# Redesigning a minibinder around a leucine on an SRR1-like protein

One leucine dominates this binding site. It sits in a helix of the target, and several side chains from the binder's own helix and the loop before it converge on it. Around it the surface changes character: acidic residues on one side, and a greasy patch of proline, isoleucine and phenylalanine on the other.

The target is an SRR1-like domain-containing protein from the fungus Trichophyton, and the binder is a 74-residue minibinder. Every structure and every outcome below comes from computation, not from a binding experiment.

Target sequence: MTFPTDFKIDEIVAFACGRIAQTLEDRLSPWTDIIKRRVSYQHGLICTIRKTLSKRMGARGIQCFAQDPAYTTIDYELLKMHAITTIDDPEGFLMIDDTTLVISMAPNIPVKGIIAHTAQPAMIVWDIDNGENTFCTDPTSSRLKEFLDSSYSRTEFPHDPDNFKDVAMYTKLGS

Starting binder sequence: MKLSKDKKYILKIPSKDFSILIEAKFNPKTGIIRITYTFKIKGEIERISSKAKLTKKQLKKLPKFLKLFEEKLQ

Folding the sequences together gives this model.
């Protein structure tokens, strides 16, 4: 994974990575193993990005925050052990500034639309959704395309369809 | 910008096949903001709500955040 060397990142804000701690209902689901794997991978991505940025930028104390309505107190404690602070909607959006890296993977709310209307993060890592689903809670719109095209350049992100949907990485221009 | 206890702040997200409405209400006495997402798909309505008690730092950012909501709707 390659990151630009000329950006400064002070915090990572992640949206909708899914709960780590299983409920009884989760254990009864036939999709439990697939869901568990994806959730673990998404939270691991937060840690990997933090580690990579710390090495490249010499930065210490990159703060990590995660927001997901499915999180419970158990998730809060588990994430805290990895120096990830859980927060409640809309706190994540209120934290975004020009030193923020945003991570979002297939959220149940329109994360892309809100960010495009309200913020200019330094870096963005989120899923690519071409809008083929007729029911999509975080759609790609012409405003979103204009937001990305006007202010960001797309950079390389490793392709891993077994563990991620197609993912794009964007870096803010001219900062 | 002064935040009003009874004012709704509304953001509408464009979508191909439906609309997404985001409503925010803030209570200055408690410091609690409530966000409601309304999805309307082929006449069906779905709502998701969340609330958070904002820190002093987040409260300082809130007026500008909500003003961008109103500016997009006007």

The leucine is target Leu94. Binder Leu54, Gln58, Lys61, Leu62 and Phe65 all touch it. Binder Tyr37, on strand 3, hydrogen-bonds to target Asp89, while neighboring strand residues cover target Pro90, Pro110 and Ile114. Each variant below changes one or two binder residues in the best design so far, which at first is the starting design.

## Tyr37→Val / Phe65→Leu

This pair is predicted to impair binding severely, so the starting design stays in place. Tyr37 had hydrogen-bonded to target Asp89 and rested against Ile109, Pro110 and Ile114; Phe65, on the helix, had covered target Phe93, Leu94 and Thr118. The model no longer places the variant with confidence, so there are no new contacts to read. Valine cannot replace tyrosine's hydrogen bond, which may contribute, but the pair does not separate the two mutations.

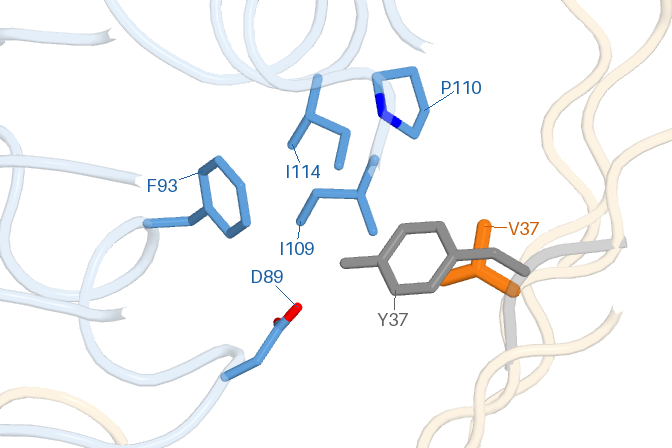
Binder Tyr37→Val near target Asp89, Phe93, Ile109, Pro110 and Ile114, with the old side chain in gray, the new one in orange, target residues in blue, and the variant laid onto the earlier design's pose. The close-ups each come from a single predicted structure, whose polar contacts are dashed; only those that persist from model to model count as bonds in the text.

## Ile13→Val

Here the predicted affinity is essentially unchanged, and the starting design is kept. Ile13, on strand 1, touched target Pro110 and Gly113. Valine keeps the proline contact and loses the glycine one. The two side chains are similarly greasy and differ by one carbon, which probably explains the small effect.

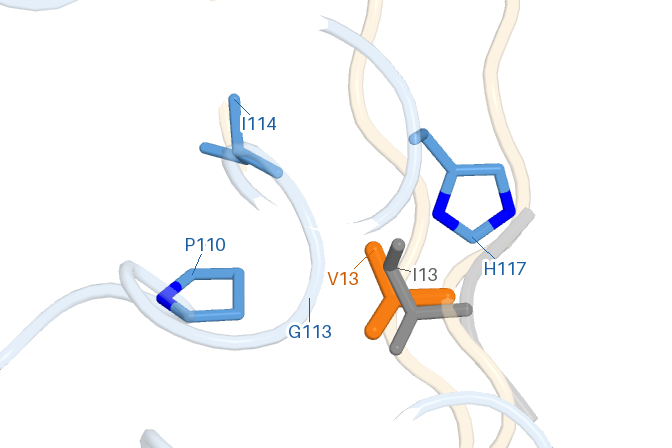
Binder Ile13→Val beside target Pro110, Gly113, Ile114 and His117.

## Tyr37→Pro

This single mutation is expected to reduce affinity drastically, and it is not carried forward. The tyrosine's hydrogen bond to target Asp89 and its contacts with Ile109, Pro110 and Ile114 have no confident replacement, because the modelled complex itself becomes uncertain. Proline has neither the hydroxyl nor the aromatic ring, and it also tends to disrupt strands, so the likely damage goes beyond one lost contact.

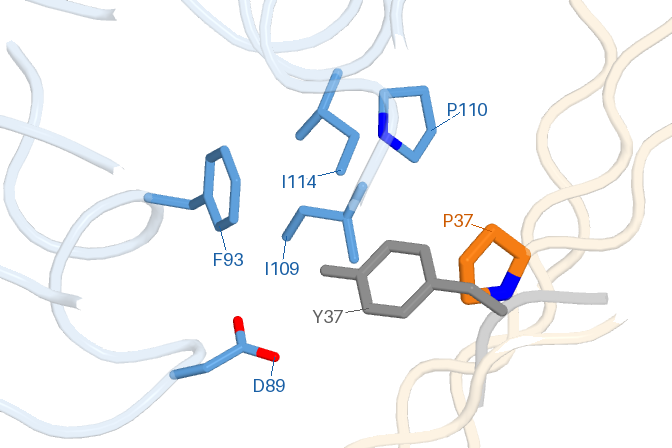
Binder Tyr37→Pro near target Asp89, Phe93, Ile109, Pro110 and Ile114.

## Leu62→Ser / Phe65→Trp

Together these helix mutations are predicted to impair binding by a wide margin, leaving the starting design as the reference. Leu62 had rested on target Leu94, and Phe65 on Phe93, Leu94 and Thr118. No reliable placement emerges for the variant. Serine is small and polar, a poor match for a leucine, but the larger tryptophan could equally be at fault.

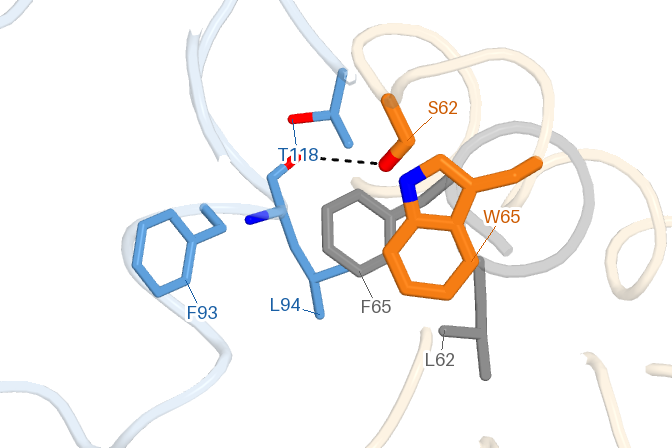
Binder Leu62→Ser and Phe65→Trp around target Phe93, Leu94 and Thr118.

## Ile33→Asn

Affinity is expected to fall sharply with this change, which is dropped. Ile33, on strand 3, lay against target Pro90. With asparagine there, the model loses confidence in how the binder docks. A polar side chain facing a greasy proline is the probable problem.

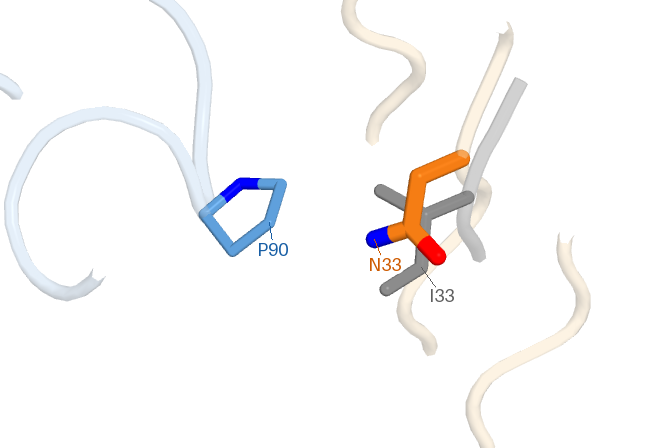
Binder Ile33→Asn facing target Pro90.

## Leu11→Gln / Ser50→Ala

This pair leaves predicted binding about where it was, and the starting design remains the best so far. Gln11, on strand 1, loses Leu11's contact with target His117. Ala50, on strand 4, gives up the hydrogen bond to the backbone of target Asp89 but still touches that residue. Elsewhere, binder Lys57 gains a salt bridge with target Asp97, which may offset some of the losses.

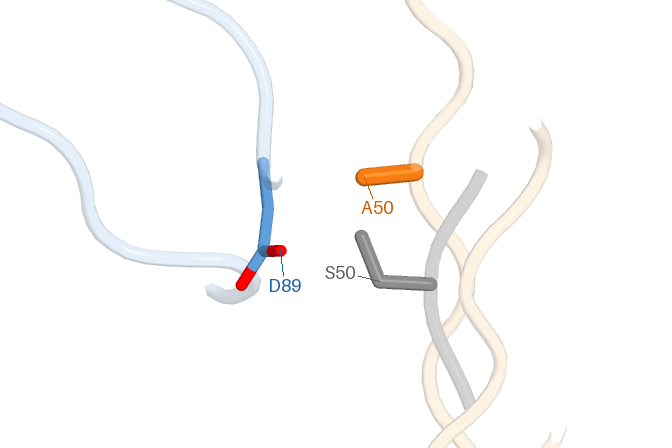
Binder Ser50→Ala at target Asp89.

## Ile13→Ala / Phe39→Gln

No real change in affinity is expected from this combination, so neither mutation is kept. Ala13 has no lasting contact with the target. On strand 3, Phe39 had covered target Pro110 and Thr137; Gln39 instead hydrogen-bonds to the backbone of target Asn108. That polar contact may compensate for lost greasy ones, though the pair cannot show how much each mutation contributes.

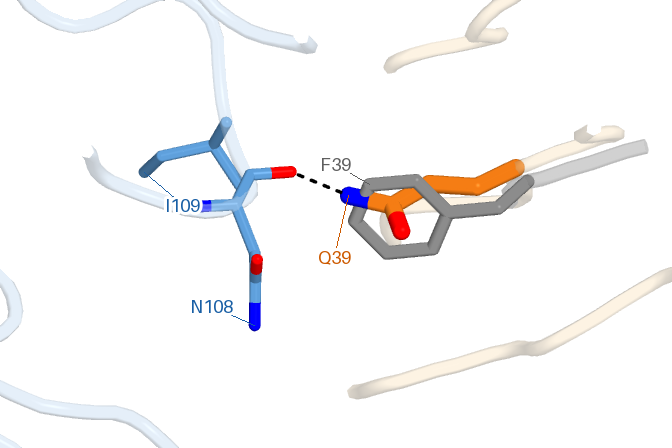
Binder Phe39→Gln near target Asn108 and Ile109, with the old binder laid onto the new pose.

## Phe39→Trp / Leu68→Val

This pair is predicted to improve binding, and both mutations are carried forward in a new best design. Trp39 hydrogen-bonds to the backbone of target Asn108 and rests on Asn108 and Ile109, where Phe39 had touched Pro110 and Thr137. In the loop after the helix, Val68 contacts target His117 rather than Thr118. Tryptophan can pair a broad aromatic surface with a hydrogen bond, something phenylalanine cannot do, but the gain belongs to the pair until each mutation is tested alone.

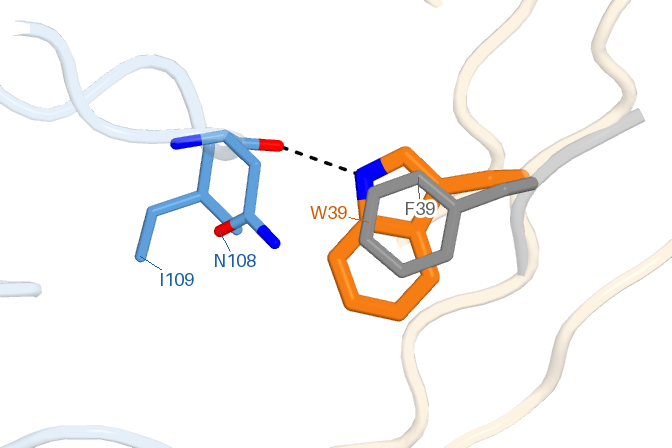
Binder Phe39→Trp near target Asn108 and Ile109, with the old binder laid onto the new pose.

## Leu54→Trp

Made on the Trp39/Val68 design, this mutation is predicted to impair binding severely and is rejected. Leu54, in the loop leading into the helix, touched target Leu94. The variant has no trustworthy pose. Tryptophan is much larger than leucine, and the space beside Leu94 may not accommodate it.

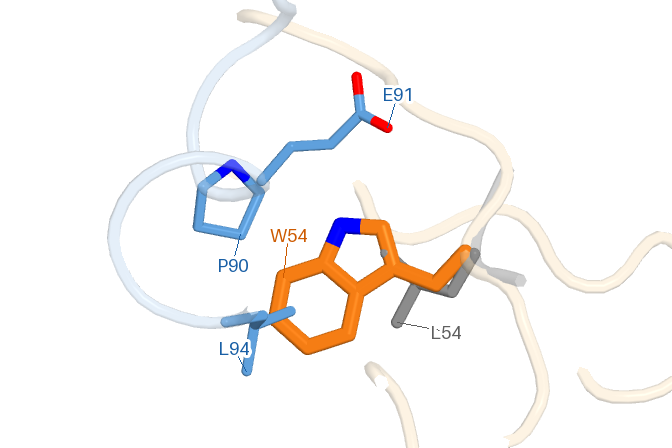
Binder Leu54→Trp near target Pro90, Glu91 and Leu94, with the variant laid onto the earlier design's pose.

## Lys42→Phe / Leu54→Arg

A large loss of affinity is expected here too, and the Trp39/Val68 design stands. Lys42, in a loop, had no lasting contact with the target, whereas Leu54 touched Leu94. Again the docking becomes uncertain. Arginine is both bulkier than leucine and charged, a doubtful partner for Leu94, although Phe42 may share the blame.

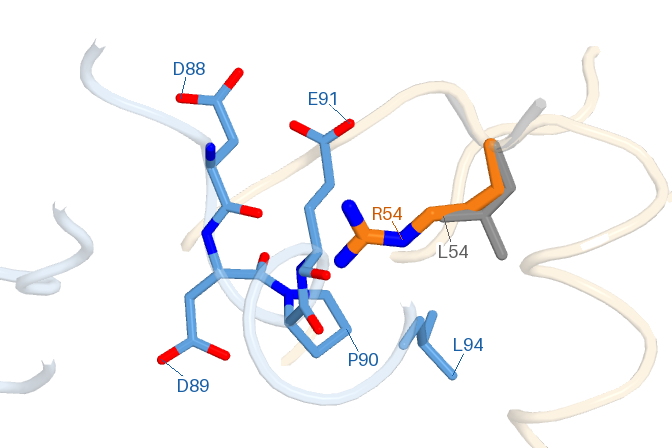
Binder Leu54→Arg near target Asp88, Asp89, Pro90, Glu91 and Leu94.

## Ile33→Ala

Trimming this side chain is predicted to impair binding greatly, and the change is not kept. This time the model does give a pose, but a shifted one, in which Ala33 no longer holds on to target Pro90 and binder Phe18 loses Phe135 and Thr137. Alanine is still nonpolar, so the likely shortfall is size: too little greasy surface to cover the proline.

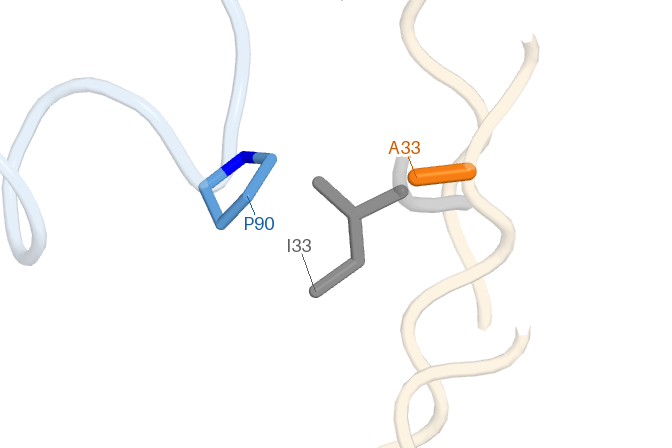
Binder Ile33→Ala opposite target Pro90.

## Lys51→Asn / Lys64→Thr

The prediction hardly moves with these two mutations, and the best design so far is unchanged. Lys51, on strand 4, only grazed target Asp88 and Asp89, and Asn51 grazes Asp88 alone. On the helix, Thr64 keeps Lys64's contact with target Thr118. Little is lost at either position, in keeping with the flat result.

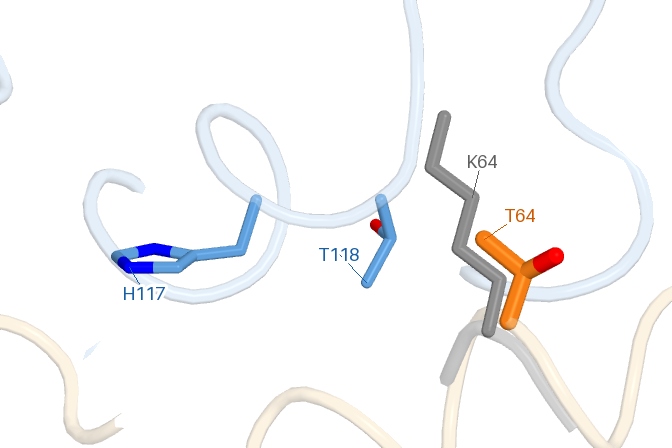
Binder Lys64→Thr beside target His117 and Thr118.

## Asp17→Asn

Predicted affinity is about the same, so this mutation is left out. Asp17, in the loop between the first two strands, rested on target Phe135. Asn17 keeps that contact and adds a hydrogen bond to the backbone of target Thr134. The contacts do not explain why the extra bond brings no predicted benefit.

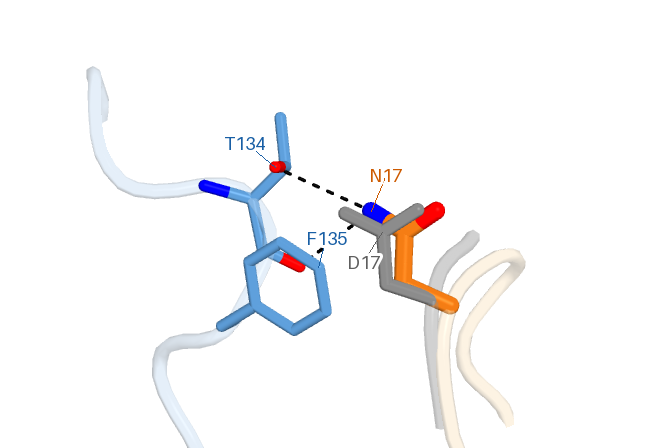
Binder Asp17→Asn near target Thr134 and Phe135.

## Asp17→Gln / Ala52→Glu

This pair is expected to reduce affinity heavily and goes no further. Gln17 still touches target Phe135. Ala52, on strand 4, had nestled against target Asp88 and Glu91; Glu52 brings a negative charge close to both of those acids. Repulsion between like charges is the likeliest reason, though Gln17 was not tested alone.

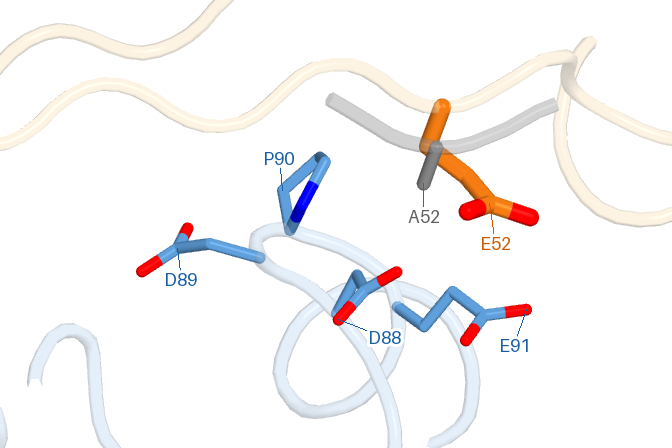
Binder Ala52→Glu near target Asp88, Asp89, Pro90 and Glu91.

## Asp17→Lys / Gln58→Arg

Binding is predicted to suffer badly, and the Trp39/Val68 design is retained. Asp17 had rested on target Phe135, while Gln58, on the helix, hydrogen-bonded to target Glu91 and touched Leu94. The model cannot settle on a pose. An arginine near Glu91 looks reasonable by charge, so the earlier contacts do not explain the failure or say which mutation causes it.

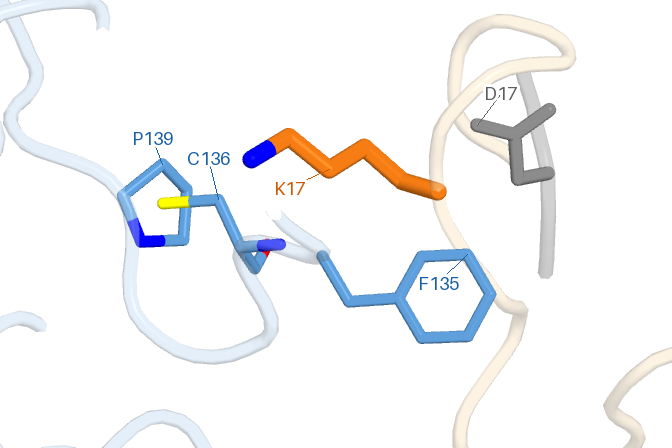
Binder Asp17→Lys near target Phe135, Cys136 and Pro139, with the variant laid onto the earlier design's pose.

## Asp17→Met / Ile48→Trp

These mutations are predicted to impair binding, and neither is adopted. Met17 keeps the contact with target Phe135. On strand 4, Ile48 touched target Pro69; Trp48 still does, while adding a hydrogen bond to its backbone and a contact with Asp89. On contacts alone this looks like a gain, so the cause must lie in something they do not show.

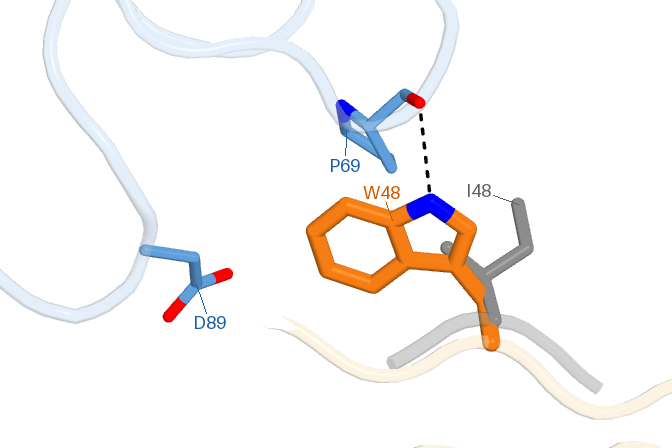
Binder Ile48→Trp near target Pro69 and Asp89.

## Lys61→Arg

This mutation is predicted to improve binding, and it joins Trp39 and Val68 in the new best design. Lys61, on the helix, touched target Leu94 and hydrogen-bonded to the backbone of Ile96. Arg61 keeps Leu94, hydrogen-bonds to the backbone of Leu94 and Met95, and forms a salt bridge with target Asp97. Both side chains are positively charged, but arginine can form more hydrogen bonds at once, which probably helps here. The pose also shifts, so other contacts change too.

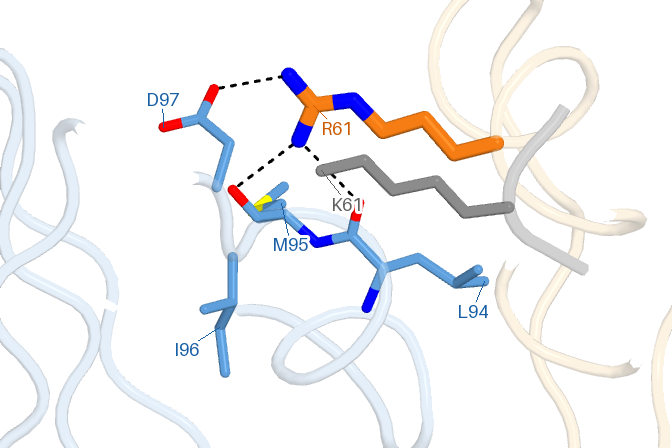
Binder Lys61→Arg near target Leu94, Met95, Ile96 and Asp97.

## Phe65→Leu

Tested alone on the Arg61 design, this mutation is expected to reduce affinity, so Phe65 stays. The phenylalanine covered target Phe93, Leu94, Ile114 and Thr118. Leu65 keeps Leu94 and picks up Pro90, but loses the rest. A smaller side chain without an aromatic ring probably covers this patch less well.

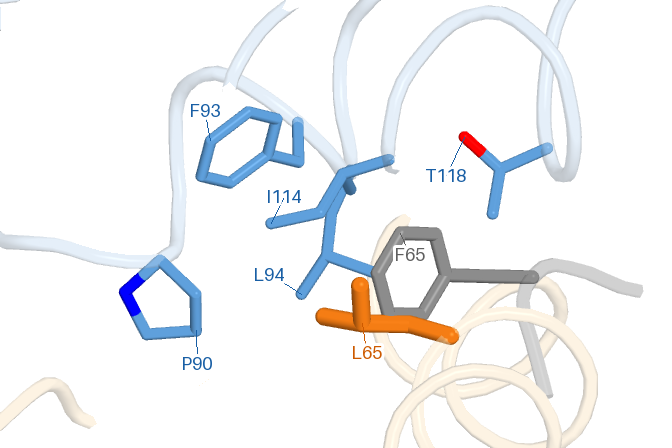
Binder Phe65→Leu near target Pro90, Phe93, Leu94, Ile114 and Thr118.

## The final design

The overall best is the design carrying Phe39→Trp, Leu68→Val and Lys61→Arg, with a large predicted improvement over the start.

Final binder sequence: MKLSKDKKYILKIPSKDFSILIEAKFNPKTGIIRITYTWKIKGEIERISSKAKLTKKQLKRLPKFLKVFEEKLQ

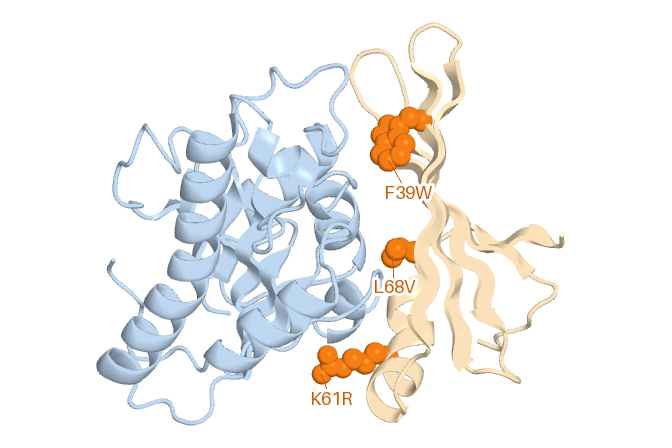
The whole final complex, with the target in pale blue, the binder in pale orange, and the side chains that differ from the start as orange spheres.

## What this target wants from a binder

The predictions favor a greasy core with well-placed polar contacts at its edge. Around target Leu94, they favor leucine at binder position 54, where both larger replacements coincide with large losses, one of them alone. Phenylalanine suits position 65: leucine alone is worse there, and tryptophan was tried only alongside Leu62→Ser. Leucine at 62 is a sensible default, though its own contribution is not isolated.

Position 33 needs a bulky, greasy side chain against target Pro90, since both asparagine and alanine fail. Tyrosine at 37 combines a hydrogen bond to Asp89 with contacts on the neighboring greasy surface, and neither replacement holds up.

At the acidic edge, arginine at 61 is favored for its reach to Asp97 and the nearby backbone. A small, uncharged residue such as alanine suits position 52; glutamate there is best avoided beside Asp88 and Glu91. Tryptophan at 39 and valine at 68 are favored as a pair, with their separate contributions unknown.

Other positions look more forgiving. Valine at 13, asparagine at 17, and the paired changes at 51 and 64 make little predicted difference. Finally, added contacts are no guarantee: the variant with Trp48 gains some and is still predicted to bind less well.